User: The target is a multimeric flavodoxin WrbA family protein from Bacillota.

Target sequence: MSKIVIFKGSPRKNGYTAKLLEQVAKGAKSKGAEVIEFDLNNPGIRGCQGCFYCRTHDGCAVNDYLQPMYEDIKEADAIVFGSPIYYYKITGQSKIWFDRTFPMTGNDYKPKYPGKKLITVFAQGNPDPKIGAEGVKFANDMLEELGWKLEDSINYCGTSHDPDLAMFDELSLRAFKDGENLVG

Starting binder sequence: GESPYSDLSPRQQRWLFKNAAKVVRHYKEEGLEMSPDNFADIRRLLKDDTRNLPALAQYRAEAEELLKILEQ

Advisor: All structures and outcomes here come from comparing computed models, not from measurements.

User: In the first trial, binder A20 has a backbone hydrogen bond to target N63, and binder E30 hydrogen-bonds to target H57. How do A20->S and E30->R change binding?

Advisor: They sharply erode predicted binding. The binder cannot be placed reliably, so no contacts explain which mutation matters.

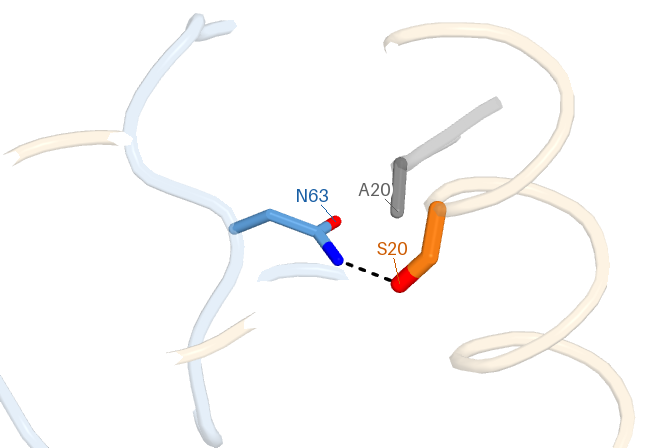
A20->S beside target N63, with the old side chain gray, the new one orange and the target blue. Only one of the repeated predictions is pictured each time, with dashes for its possible hydrogen bonds; some don't hold up in repeat predictions, and the text doesn't count them.

User: Binder Y5 rests against target D64 and Y65, and binder V23 against target Y53 and A61. Rate Y5->R with V23->I.

Advisor: Most likely very harmful. No dependable bound structure emerges. Losing the ring or crowding position 23 could be responsible.

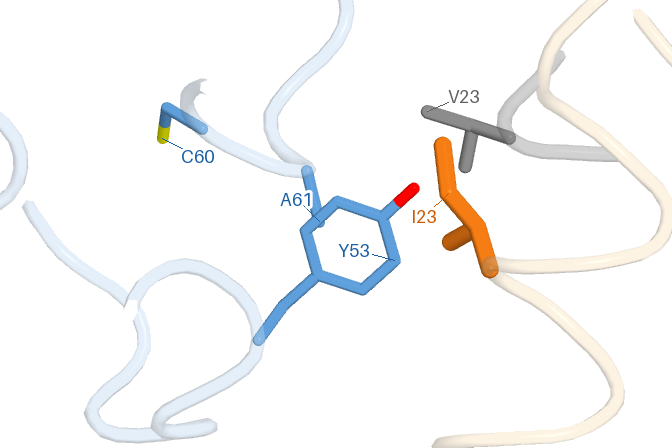
V23->I with target Y53, C60 and A61.

User: Binder W15 lies against target P68 and E71; binder H26 touches target Y53 and H57, hydrogen-bonding to the former. Classify binding after W15->M and H26->Q as increased, decreased or unchanged.

Advisor: Increased, in the prediction, so both mutations enter the running best. M15 keeps both packing partners, Q26 keeps the hydrogen bond, and binder E30 now also leans on target H57. Flexible side chains may fit this face of helix 1 better than rings, though neither mutation is isolated.

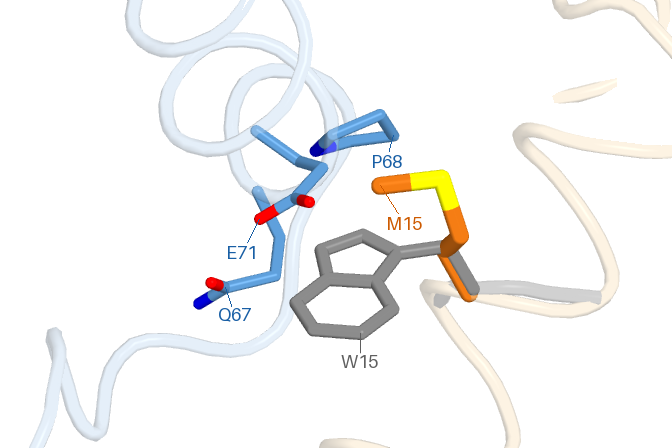
W15->M with target Q67, P68 and E71.

User: Binder loop residue L32 grazes target H57. In helix 2, binder N38 hydrogen-bonds to the backbone of target A61 and N63. True or false: L32->H with N38->Y binds less well than the running best.

Advisor: True, predicted binding is far weaker. H32 has no stable partner, and Y38 shifts to target R46, Q49 and C51. Tyrosine probably cannot reproduce the small amide's backbone bonds.

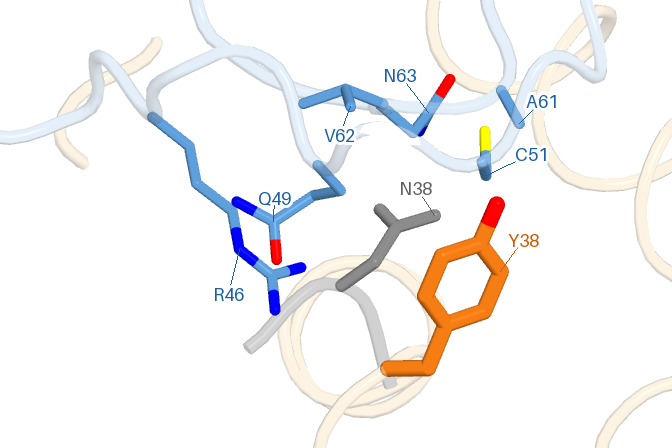
N38->Y with target R46, Q49, C51, A61, V62 and N63.

User: Binder N19 hydrogen-bonds to target N63 and touches target Q67; binder D37 forms a salt bridge with target R46. Is the N19->S, D37->F variant stronger?

Advisor: No, it is modelled as much weaker. S19 bonds to target Q67, and F37 meets target C51 and A61, while binder Q26 loses its bond to target Y53. The new packing apparently cannot offset the lost polar contacts.

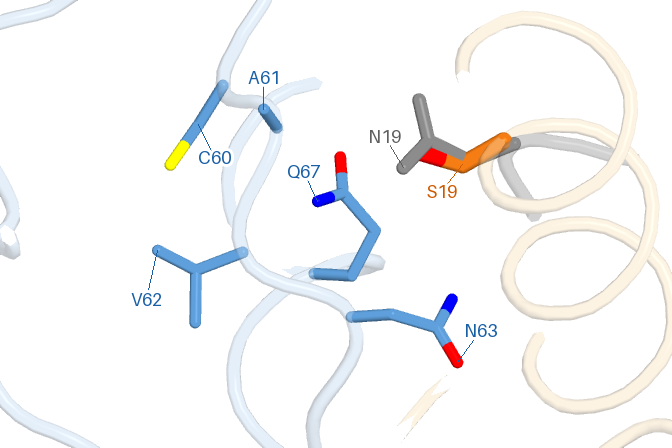
N19->S with target C60, N63 and Q67.

User: Binder Y5 sits against target D64 and Y65, and binder Y27 against target Y53 and A61. Briefly, what do Y5->Q and Y27->E do to binding?

Advisor: They erode it in the model. Q5 only brushes the target and E27 has no lasting contact, suggesting that the rings supply useful packing surface.

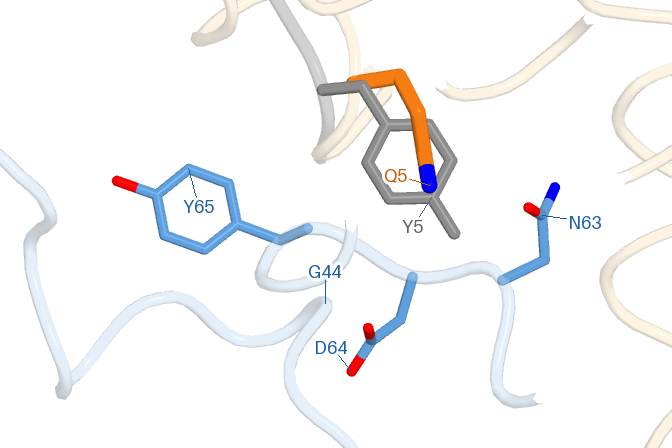
Y5->Q with target G44, N63, D64 and Y65.

User: Binder Y5 contacts target D64 and Y65, while binder N38 bonds to the target backbone. How would you rate Y5->F with N38->R?

Advisor: Strongly harmful, by prediction. F5 preserves the packing, but R38 merely skims target R46 and C51. Losing the backbone bonds at position 38 again looks the likelier cause.

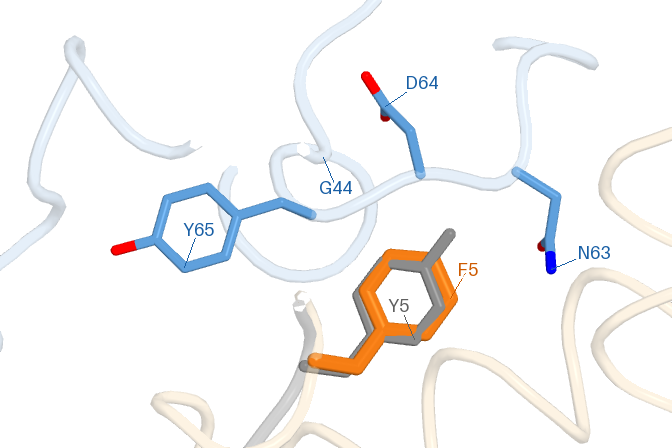
Y5->F with target G44, N63, D64 and Y65.

User: Binder M15 touches target P68 and E71, and binder L32 just reaches target H57. Do M15->Y and L32->E leave binding increased, decreased or unchanged?

Advisor: Greatly decreased, as computed. Y15 loses target P68, E32 stays marginal, and binder S35 loses target Q49. Tyrosine may fit position 15 poorly, though size alone cannot explain it, since tryptophan reaches both partners.

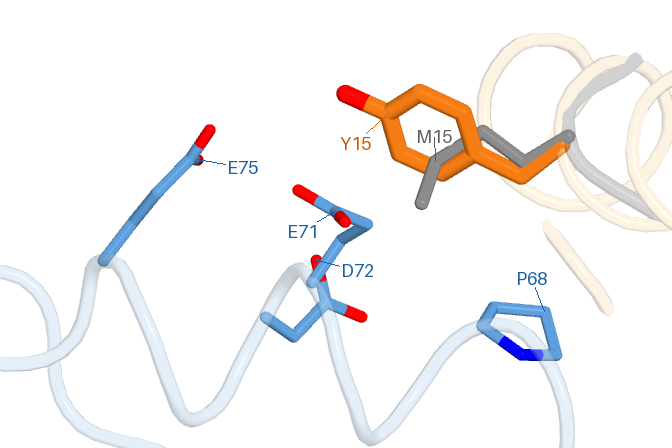
M15->Y with target P68, E71, D72 and E75.

User: Binder N19 and the backbone of binder A20 both hydrogen-bond to target N63. True or false: N19->R with A20->S weakens binding.

Advisor: True, by a wide predicted margin. R19 reaches the backbone of target D58 and C60. S20 bonds to target N63, but binder L16 no longer does. The longer arginine may disturb how helix 1 sits.

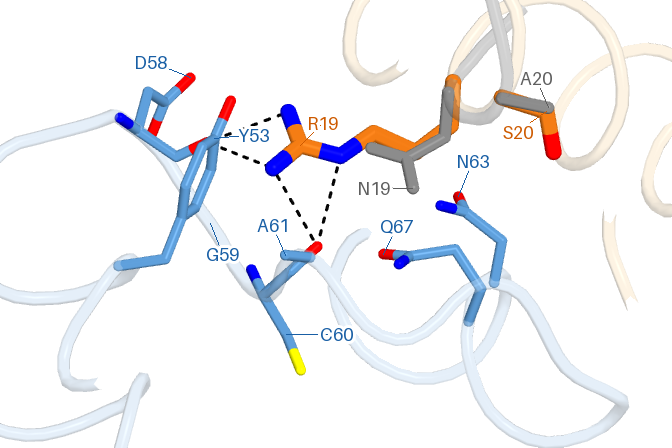
N19->R and A20->S with target D58, G59, C60, N63 and Q67.

User: Binder N19 bonds to target N63, and binder D41 pairs with the opposite charge of target R46. Do N19->Q and D41->Q make a stronger binder?

Advisor: No, a far weaker one is expected. Q19 bonds to the backbone of target D58 and C60, Q41 lacks the salt bridge, and binder L16 and A20 lose their bonds to target N63. Even one extra methylene at position 19 may be disruptive, but the mutations cannot be separated.

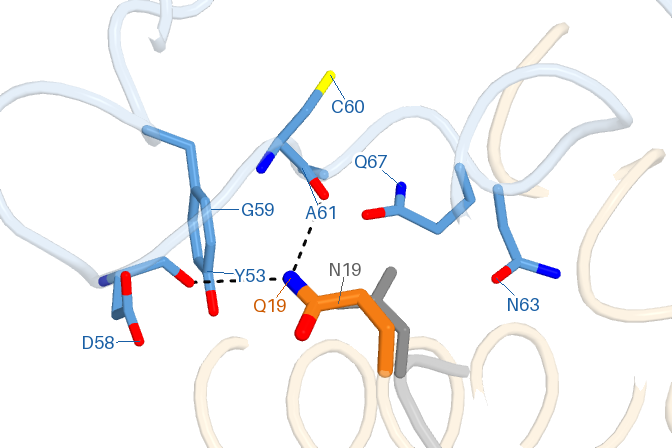
N19->Q with target D58, C60, N63 and Q67.

User: Binder loop residue P4 touches target G44 and makes a backbone hydrogen bond to target N42; binder D41 pairs with target R46. Explain how P4->V and D41->S change binding.

Advisor: They boost predicted binding, and both join the running best. V4 keeps the contact with target G44, while S41 hydrogen-bonds to target N63 through side chain and backbone. Binder Y5 also gains a bond there, and binder N19 switches its bond to target Q67. This network plausibly outweighs the salt bridge, though V4 may contribute.

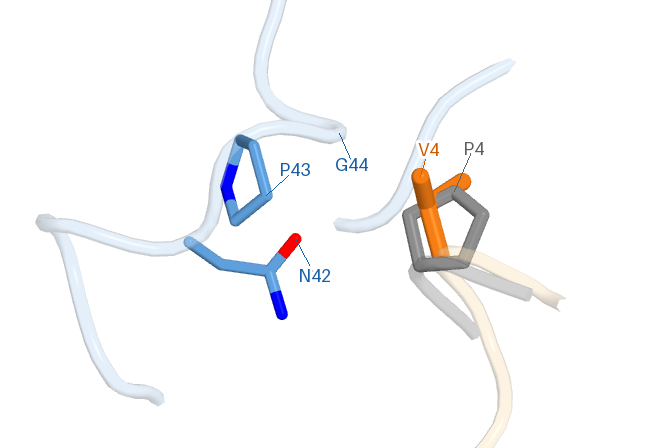
P4->V with target N42, P43 and G44.

User: Binder V4 touches target G44, and binder E30 hydrogen-bonds to target H57. Rate V4->F with E30->I.

Advisor: Very harmful, the predictions suggest. F4 adds target P43, and I30 lies against target Y53 and H57 without the hydrogen bond. Binder Y27 loses its packing, so the added hydrophobic contacts may displace better ones.

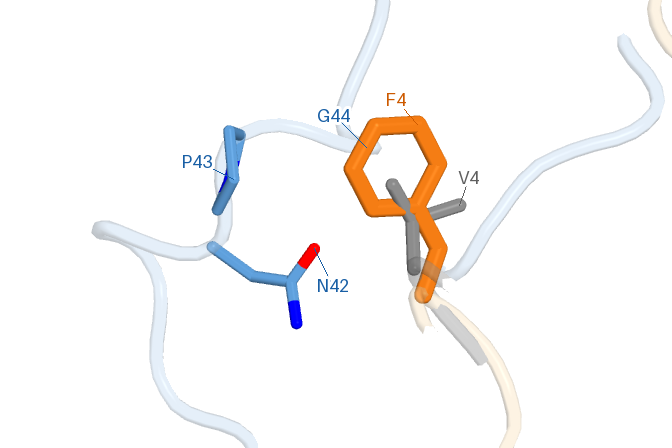
V4->F with target N42, P43 and G44.

User: Binder Q12 hydrogen-bonds to target D72, and binder Q26 to target Y53. Classify the effect of Q12->K with Q26->Y on binding.

Advisor: Steeply decreased, in the model. Lysine might seem suited to a nearby aspartate, but there is no trustworthy bound arrangement to explain the result.

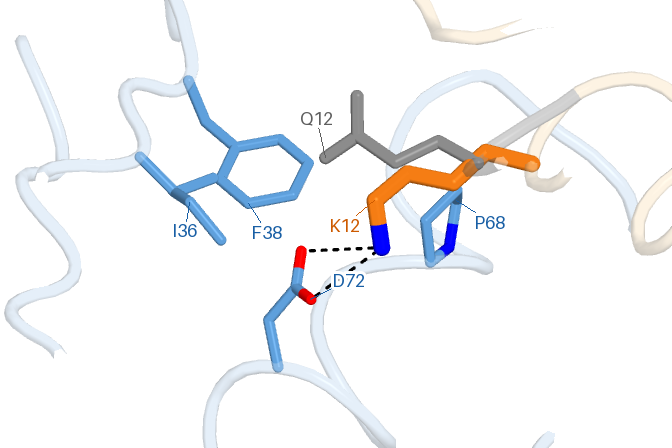
Q12->K with target I36, F38, P68 and D72.

User: Binder L8 nestles against target Y65 and P68; binder N19 bonds to target Q67 and the backbone of target C60. True or false: with L8->V and N19->Y, binding falls below the running best.

Advisor: True, far below in the prediction. The binder's placement is uncertain, so crowding by Y19 or lost reach at V8 is only a guess.

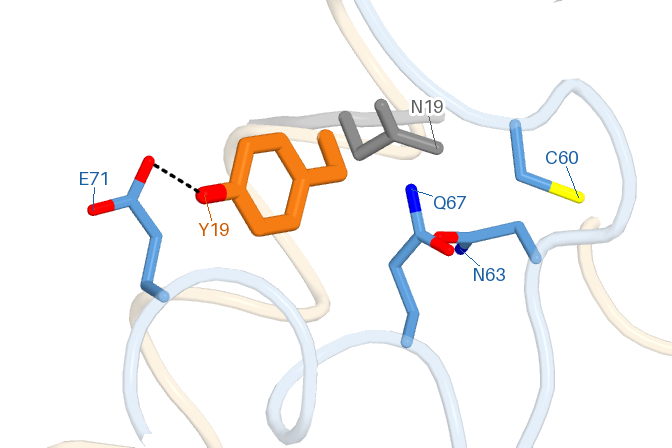
N19->Y with target C60, N63, Q67 and E71.

User: Binder V4 contacts target G44, and binder S41 bonds to target N63. Is the V4->L, S41->V variant stronger?

Advisor: No, it is predicted to be weaker. L4 adds target P43, and V41 touches target R46, N63 and D64 without hydrogen bonds. Serine's hydroxyl is probably missed.

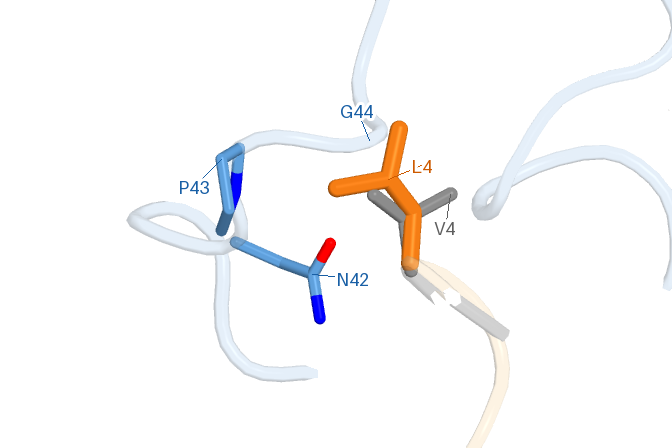
V4->L with target N42, P43 and G44.

User: Binder E30 both bonds to and leans on target H57, while binder S41 bonds to target N63. How do E30->D and S41->V affect binding?

Advisor: They erode computed binding severely. D30 keeps the hydrogen bond but loses the packing, and V41 touches only target R46. The drop exceeds that of the other V41 variant, hinting that length matters at position 30, although position 4 differs too.

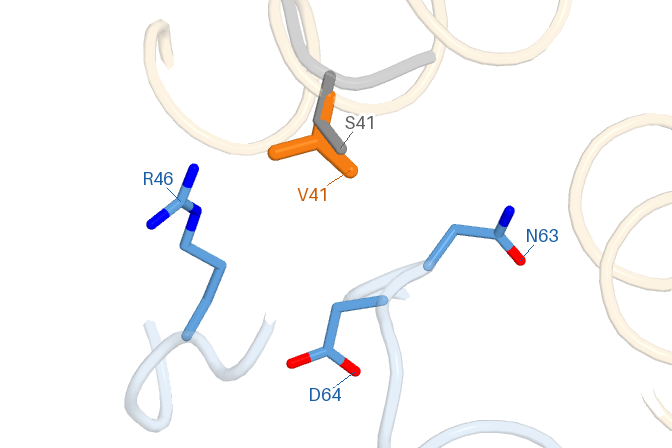
S41->V with target R46, N63 and D64.

User: Binder L8 rests on target Y65 and P68, and binder L45 scarcely reaches target N63. Rate L8->H with L45->A.

Advisor: Most likely very harmful. H8 adds target F38 and a bond to the backbone of target Y65, while A45 stays peripheral. Binder V4 and Y5 lose their previous packing, suggesting a costly shift of their loop.

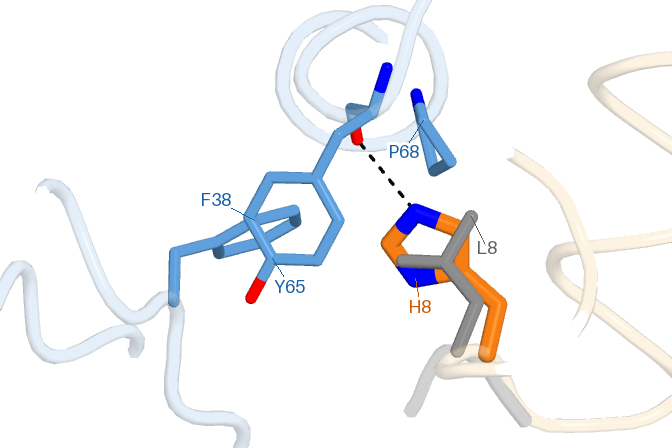
L8->H with target F38, Y65 and P68.

User: Binder L32 brushes target Y53 and H57, and binder I42 sits against target N63. Is binding increased, decreased or unchanged with L32->I and I42->S?

Advisor: Greatly decreased, by prediction. I32 has no persistent contact. S42 bonds to target N63, but binder Y5 loses its bond there and binder N19 its bond to target Q67. Isoleucine's bulk may support that network.

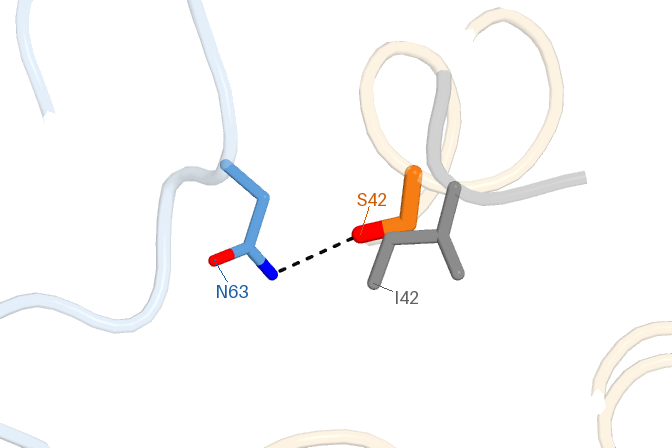
I42->S with target N63.

User: Which design is best overall?

Advisor: The one carrying P4->V, W15->M, H26->Q and D41->S, which is predicted to bind far better than the start.

Final sequence: GESVYSDLSPRQQRMLFKNAAKVVRQYKEEGLEMSPDNFASIRRLLKDDTRNLPALAQYRAEAEELLKILEQ

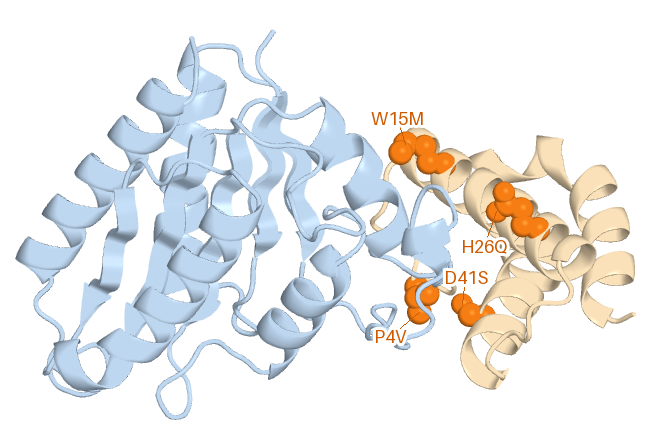
The final complex, with the target pale blue, the binder pale orange and side chains that differ from the start as orange spheres.

User: What does this target want from a binder?

Advisor: Because the mutations come in pairs, preferences at single positions are inferred. The predictions favor compact polar side chains facing the target stretch from C60 to Q67: binder N19, N38 and S41 supply hydrogen bonds, with hydrophobic I42 alongside.

Around these, they favor packing from binder V4, Y5, L8 and M15 across target G44, D64, Y65, P68 and E71, and from binder V23 and Y27 on target Y53 and A61. Polar contacts complete the interface: binder R11 and Q12 meet target D72, binder Q26 meets target Y53, and binder E30 meets target H57.

They disfavor replacing binder N19 or N38, removing the rings at positions 5 and 27, and putting valine at 41 or serine at 42. They also caution against adding bulk just to reach another target residue, since that often costs established contacts.